What a Nanobody Needs to Hold RimP

The surface in question lies on RimP, the ribosome maturation factor, here from Bacteroidota, a protein that helps assemble the small ribosomal subunit. The nanobody covers a helix with greasy, polar and charged side chains, the exposed edge of a neighboring strand, and nearby loops. Its third CDR loop, CDR3, does most of the covering. Everything here is computed: a structure prediction model's interface score, not a laboratory assay, decided each outcome. Residues are numbered sequentially along each chain.

Target sequence: MIKRQEIEDLIAEQLEGTDQFLVELTINEANKIQVFLDSDSQLTITDCIKVSRQIESNLDREEDDFELNVSSAGLDLPLRKQRQYKKHLNKLMKIKTNNDETLLLRMDKVNDKSIEGIPLKKNKNAKKGAKKQFIELERVEIPFSSIIEGKIEVVF

Starting nanobody: QVQLQESGGGLVQAGSSLRLACAATGSSLSIARMGWYRQAPGKQRGMVAIIESDGTTEYADSVKGRFTISRDNAKNTVYLQMNSLKPEDTATYYCHAIVPSVSGGYPEVRSYWGQGTQVTVSS

Predicted structure:
Amino acid sequence: MIKRQEIEDLIAEQLEGTDQFLVELTINEANKIQVFLDSDSQLTITDCIKVSRQIESNLDREEDDFELNVSSAGLDLPLRKQRQYKKHLNKLMKIKTNNDETLLLRMDKVNDKSIEGIPLKKNKNAKKGAKKQFIELERVEIPFSSIIEGKIEVVF
Amino acid sequence: QVQLQESGGGLVQAGSSLRLACAATGSSLSIARMGWYRQAPGKQRGMVAIIESDGTTEYADSVKGRFTISRDNAKNTVYLQMNSLKPEDTATYYCHAIVPSVSGGYPEVRSYWGQGTQVTVSS
């Protein structure tokens, strides 16, 4: 039986003293282990290899085999940790709140317990070629406690 | 998908030498971290030797000076030269690869294992 805590401890040991951190760990019923990492700077292939080796070299396979993938948390994944927000200042974000509203937010400040920024609303009357595709709304502060999901919005 | 196939195992007398080979298909190993691990009955699978993509190697203390890991990127193959074999080297030997993948420009690695080859060293 694969123990989640043992994997978390191995990851924490490897990441000690770095600016890297665990974002998400999943173990499915087929014993596929997926590790998502992030850093305050830029996560590299070498960083992922080190974590993969730490797990593969130390995890007990006595009862069960497993498959292991180690990835960075890419732009396509929701932000899972408050720590991830700071490196995305001034980017567009899709924020789902606990009152079932979804906001498009240009986040420009990250506080200890909240984020701040300018909400944007799509201008339904904008014509093709118009410079103003979004209407800026009144500045908001959103507590992390009210965020269900935050995700970087890719601008086309 | 990467597939790893070990060969070169067998039954030998103590003091003998064996050379294990691990041939890969499905991807080039030139950028992968490769390794040999071994597992005796009732024991955990343990690292024996690792070779990085840049050729840097690492060995378990119990095999230093006796075992040498190497790779031949042209043959997409990794070797383990085992000299001065001892009965305690008896185990199933597994080839292991940690392979970088190009996935949307984000760092990702995947781990692959071979099916194993038996090495038995008699006294």
């Amino acid at each position: 039986m694969i123990k989640r805590q043992e994997i978390e401890d191995l990851i924490a040991e490897q990441l000690e003293g770095t600016d890297q951190f665990l974002v998400e760990l999943t173990i499915n019923e087929a014993n596929k282990i997926q590790v998502f990492l992030d850093s305050d700077s830029q996560l590299t292939i070498t960083d992922c290899i080190k974590v993969s080796r730490q797990i593969e070299s130390n995890l007990d396979r006595e009862e069960d085999d497993f498959e292991l993938n180690v990835s960075s948390a890419g732009l396509d994944l929701p932000l899972r940790k408050q720590r991830q927000y700071k490196k995305h200042l001034n980017k567009l974000m899709k924020i789902k709140t606990n009152n079932d509203e979804t906001l498009l937010l240009r986040m420009d400040k990250v506080n200890d317990k909240s984020i701040e920024g300018i909400p944007l609303k799509k201008n339904k009357n904008a014509k093709k070629g118009a410079k103003k595709q979004f209407i800026e709304l009144e500045r908001v502060e959103i507590p992390f406690s009210s965020i269900i999901e935050g995700k970087i919005e890719v601008v086309f | 998908q990467v597939q790893l196939q070990e060969s070169g195992g067998g039954l030998v007398q103590a003091g003998s030498s064996l050379r294990l080979a691990c041939a890969a298909t499905g991807s080039s190993l030139s950028i992968a971290r490769m390794g040999w691990y071994r597992q005796a009955p009732g024991k955990q699978r343990g690292m024996v030797a690792i070779i990085e993509s840049d050729g840097t190697t690492e060995y378990a203390d119990s095999v230093k000076g006796r075992f040498t890991i190497s790779r031949d990127n042209a043959k997409n193959t990794v070797y383990l030269q085992m000299n001065s074999l001892k009965p305690e080297d008896t185990a199933t030997y597994y080839c292991h690869a940690i392979v970088p993948s190009v996935s949307g420009g984000y760092p990702e690695v995947r781990s692959y294992w071979g099916q194993g080859t038996q090495v038995t060293v008699s006294s």

In the starting model, the binder's P107, V109 and S111 paired through their backbones with the target's S72, V70 and L68, so CDR3 ran along that strand. P100, I98 and V109 rested on the helix around the target's I45 and I49. E58, in CDR2, formed a salt bridge with the target's R53, while R33, in CDR1, sat near that same arginine with like charge. This design was the first template.

The first variant carried S111→N, late in CDR3. S111 hydrogen-bonded to the target's E56 and paired with the L68 backbone. The model suggests that this substitution leaves affinity for the target lower than before. N111 kept the backbone pairing and bonded through its side chain to S52 and the L68 backbone, but the E56 hydrogen bond was gone. Binder residues I50 and H96 also lost contacts, which may be part of the cost. The template stayed as it was.

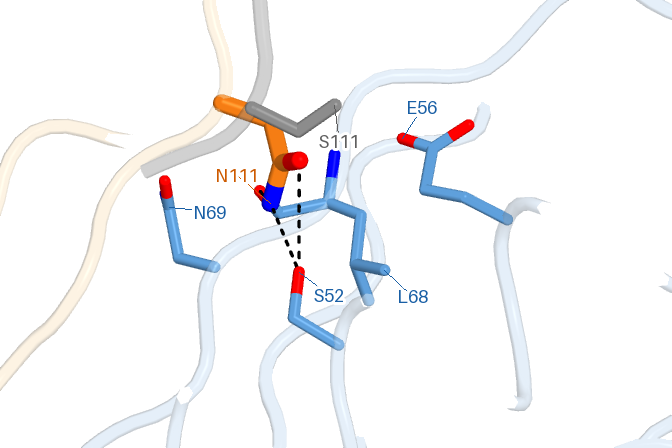
Close-up of S111→N, old side chain gray and new one orange, with target residues S52, E56, L68 and N69 in blue. Here and below, any dashes link polar atoms that lie close in one sampled model; the discussion ignores those that don't recur across predictions.

The next variant combined P100→T, P107→L and S111→N. P100 touched I45, P107 lay against T44, I45 and S72, and S111 made the contacts just described. As long as all three are included, the binder is predicted to outbind the running best. L107 reached L43 and C48 as well as its old neighbors, and its backbone gained a hydrogen bond to S72. T100 touched I45 and I49. The likeliest reason is leucine's greasy side chain filling a largely greasy pocket, though the three substitutions were not separated. This became the template.

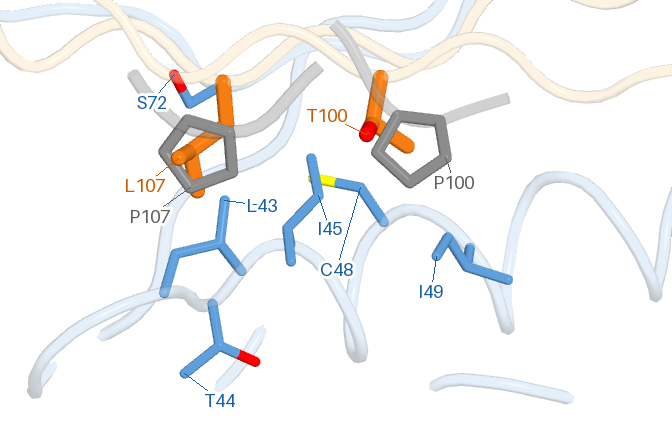
Close-up of P107→L and P100→T, with target residues L43, T44, I45, C48, I49 and S72.

Then came T100→R with G105→M. T100 touched I45 and I49; G105 only grazed S72 and G74. If this pair is applied, predicted binding will go down, and by a large margin. M105 actually gained contacts, pairing with the L75 backbone and touching L75 and D76. R100 kept I45 but lost I49, so a plausible reason is a long, charged side chain placed against a greasy patch. The template was unchanged.

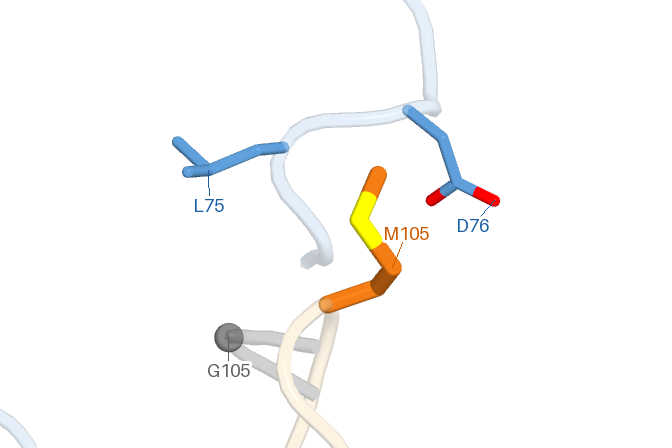
Close-up of G105→M, with target residues L75 and D76.

Another variant joined S101→G, G105→A and E108→Y. S101 grazed I45, G105 grazed S72 and G74, and E108 lay on S71. The annotation reads: probably a worse binder, by prediction. A105 picked up L75, but Y108 made only glancing contacts, and L107 lost its touch on C48. The bulk of tyrosine may have disturbed the loop, but no single substitution can be blamed. The template held.

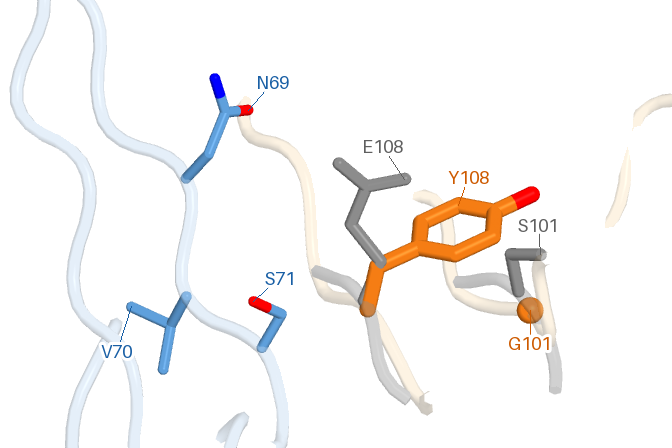
Close-up of E108→Y and S101→G, with target residues N69, V70 and S71.

Attention moved to the strand-facing stretch with L107→V and V109→D. L107 filled the pocket formed by L43, T44, I45, C48 and S72; V109 rested on I45, C48 and I49 and paired with the V70 backbone. This pair was evaluated for its effect on binding, and the predicted call is strongly unfavorable. The model gave no reliable placement for the new residues. An acidic side chain facing greasy neighbors is a reasonable suspect. The template was retained.

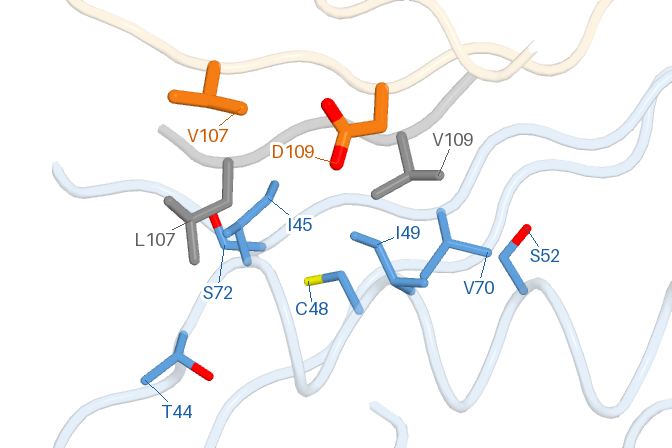
Close-up of L107→V and V109→D, laid onto the earlier design's pose, with target residues T44, I45, C48, I49, S52, V70 and S72.

The following variant changed three neighbors: L107→N, V109→A and R110→D. The first two held the greasy contacts just described, while R110 touched N69 and sat near K32 with like charge. The model suggests that this trio leaves affinity for the target far lower than before. Again, no dependable pose emerged. The variant replaced greasy bulk with a polar side chain at 107 and a smaller one at 109, which probably weakened the core. The template stayed.

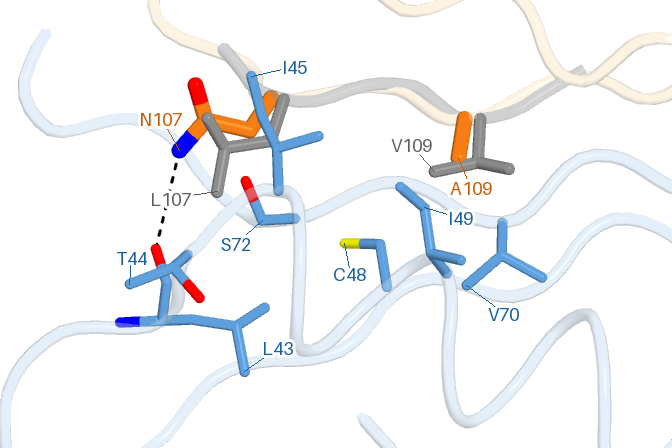
Close-up of L107→N and V109→A, with target residues L43, T44, I45, C48, I49, V70 and S72.

L107→W came alone, at the same pocket of L43, T44, I45, C48 and S72. If this substitution is applied, predicted binding will drop sharply. The modelled pose was not trustworthy, so there are no new contacts to read. Tryptophan is greasy enough, which suggests that its size was the problem. The template kept its leucine.

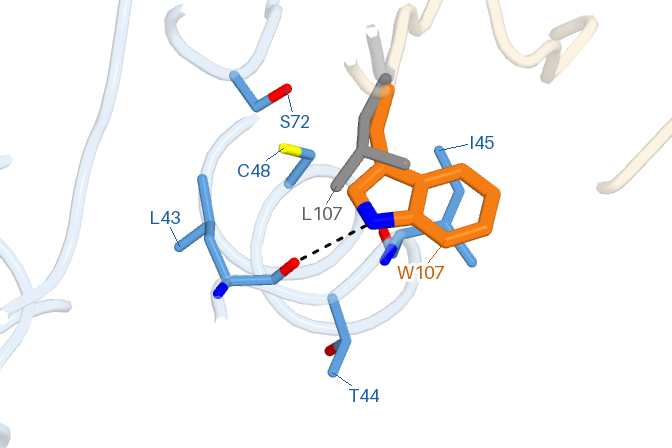
Close-up of L107→W, with target residues L43, T44, I45, C48 and S72.

Next, E58→S was paired with V102→L. E58 held the salt bridge to R53, and V102 touched I45. As long as both are included, the binder is expected to underperform the running best. Neither new residue kept a steady contact with the target, and L107 lost L43. Losing the salt bridge, the V102 contact or both could explain it. The template did not change.

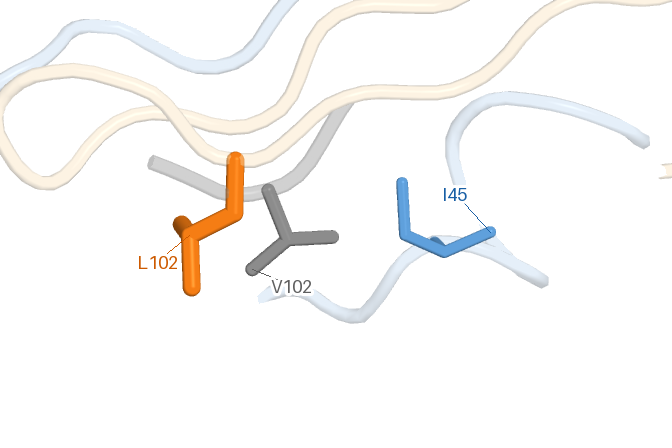
Close-up of V102→L, with target residue I45.

In CDR2, I50→Q replaced a residue that only grazed R53. The substitution was evaluated for its effect on binding, and the predicted call is neutral. Q50 grazed R53 in the same way, so little changed locally. The template kept I50.

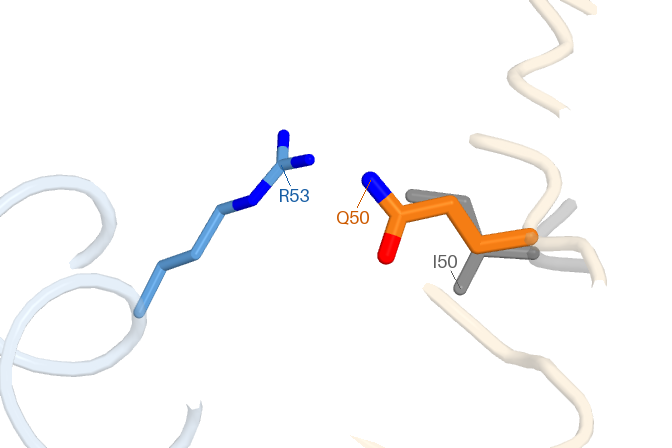
Close-up of I50→Q, with target residue R53.

L107→F returned to the pocket of L43, T44, I45, C48 and S72. The annotation reads: probably a worse binder, by prediction. F107 kept the S72 backbone bonds and most neighbors but lost C48, and V102 lost I45. The rigid ring probably fits less well than leucine's flexible branch. The template stayed put.

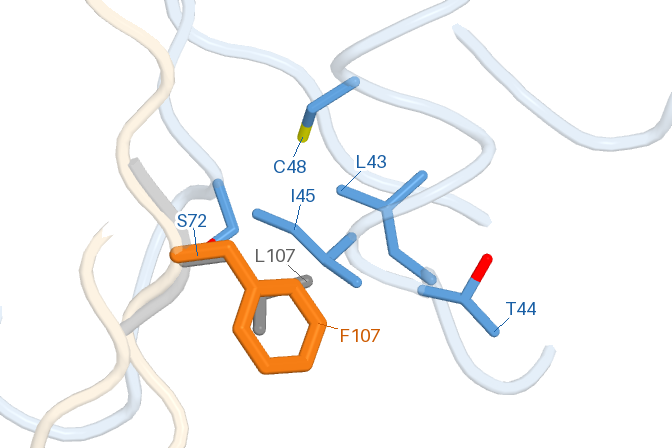
Close-up of L107→F, with target residues L43, T44, I45, C48 and S72.

E58→I tested the salt-bridge position alone, removing the charge that faced R53. The model suggests that it leaves affinity for the target about where it was. I58 made no steady contact, so the salt bridge seems to contribute little to the prediction. That makes its loss a weaker explanation for the earlier E58→S, V102→L result. The template kept E58.

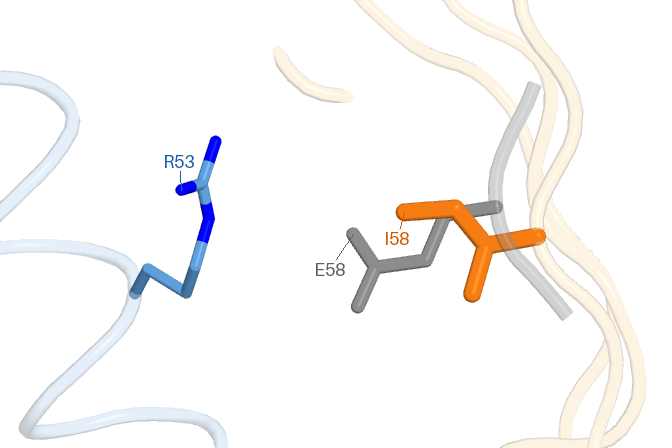
Close-up of E58→I, with target residue R53.

L107→P then came with E108→Q. L107 had its usual pocket, and E108 lay on S71. If both are applied, predicted binding will go down. Q108 still touched S71, but P107 lost L43 and one backbone hydrogen bond to S72. Proline has no backbone N–H to offer, which may matter here. The template remained.

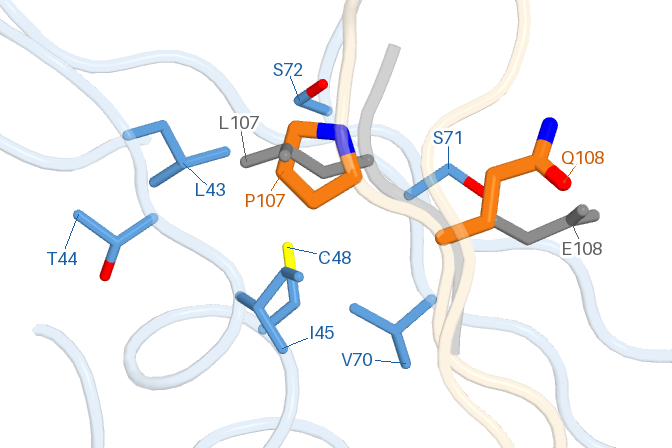
Close-up of L107→P and E108→Q, with target residues L43, T44, I45, C48, V70, S71 and S72.

R33→I changed the CDR1 residue whose positive charge sat near the target's R53. As long as it is included, the binder is predicted to outbind the running best. I33 only grazed I49 and R53, so the gain probably came from removing the like-charge clash rather than from new contact. I33 joined the template.

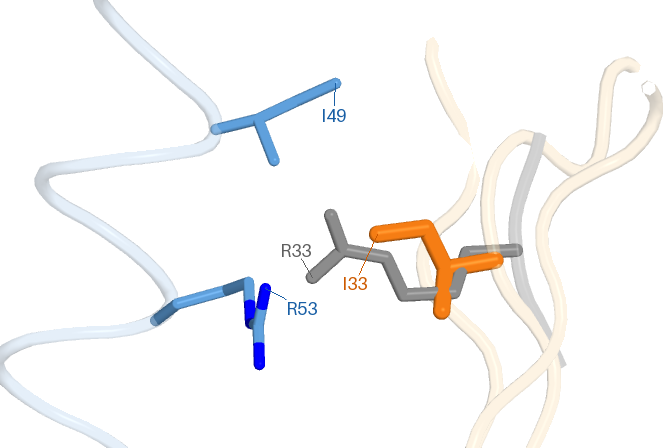
Close-up of R33→I, with target residues I49 and R53.

S101→T altered a CDR3 residue that grazed I45. It was evaluated for its effect on binding, and the predicted call is neutral. T101 grazed I45 too, and one extra methyl group seems to matter little there. The template kept S101.

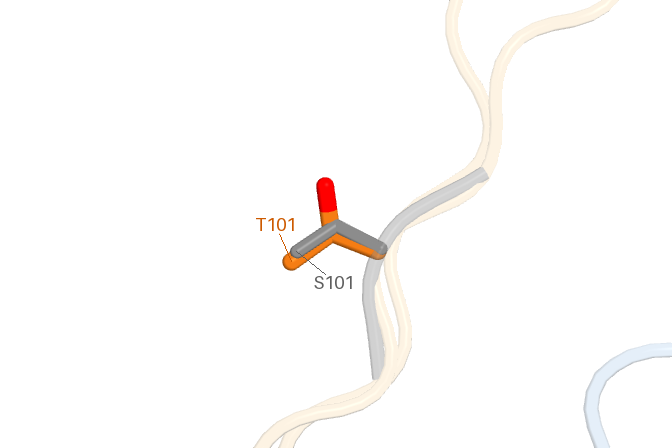
Close-up of S101→T, where no target residue is close enough to be drawn.

V99→G was joined with G105→L. V99 had no steady target contact, and G105 grazed S72. The annotation reads: probably a better binder, by prediction. G99 still touched nothing, while L105 paired with the L75 backbone and lay on D76, V154 and F156. Greasy contact with V154 and F156 is the likely reason, though V99→G was never tested alone. Both substitutions were carried forward.

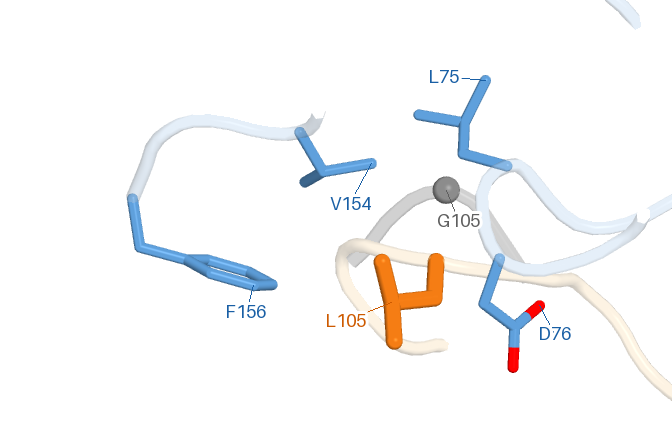
Close-up of G105→L, with target residues L75, D76, V154 and F156.

That last variant is the overall best. It carries R33→I, V99→G, P100→T, G105→L, P107→L and S111→N, and is predicted to bind far better than the starting design.

Final nanobody: QVQLQESGGGLVQAGSSLRLACAATGSSLSIAIMGWYRQAPGKQRGMVAIIESDGTTEYADSVKGRFTISRDNAKNTVYLQMNSLKPEDTATYYCHAIGTSVSGLYLEVRNYWGQGTQVTVSS

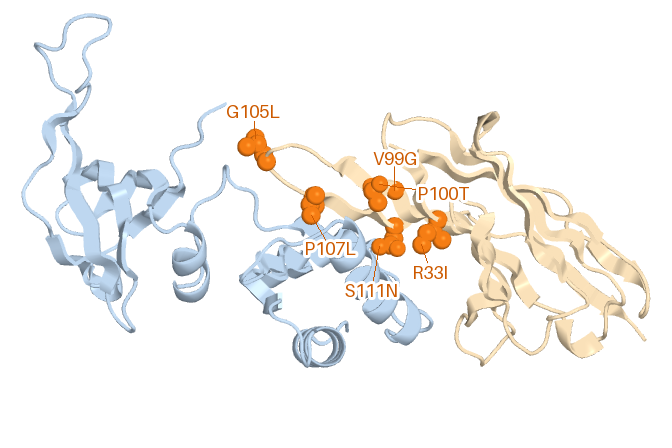
The whole final complex, target pale blue and binder pale orange, with side chains that differ from the start as orange spheres.

So what does this surface want? The predictions favor a CDR3 that pairs with the strand at L68, V70 and S72 while pressing greasy side chains toward the helix. Position 107 matters most clearly: leucine was the best residue seen, and tryptophan and phenylalanine each lost on their own. Valine, asparagine and proline also lost there, but in company. Valine at 109 looks worth keeping, although aspartate and alanine were tried only alongside other changes. At 105, leucine reaching V154 and F156 is favored; methionine and alanine appeared only in losing combinations, so they are not ruled out. Small threonine at 100 looks safer than arginine, with the same caution. At 33, avoid a positive charge facing R53. Asparagine at 111 lost alone but sits in the best design, so its value is unsettled. Positions 50, 58 and 101 each tolerated a single substitution, and look like places to adjust other properties at little predicted cost.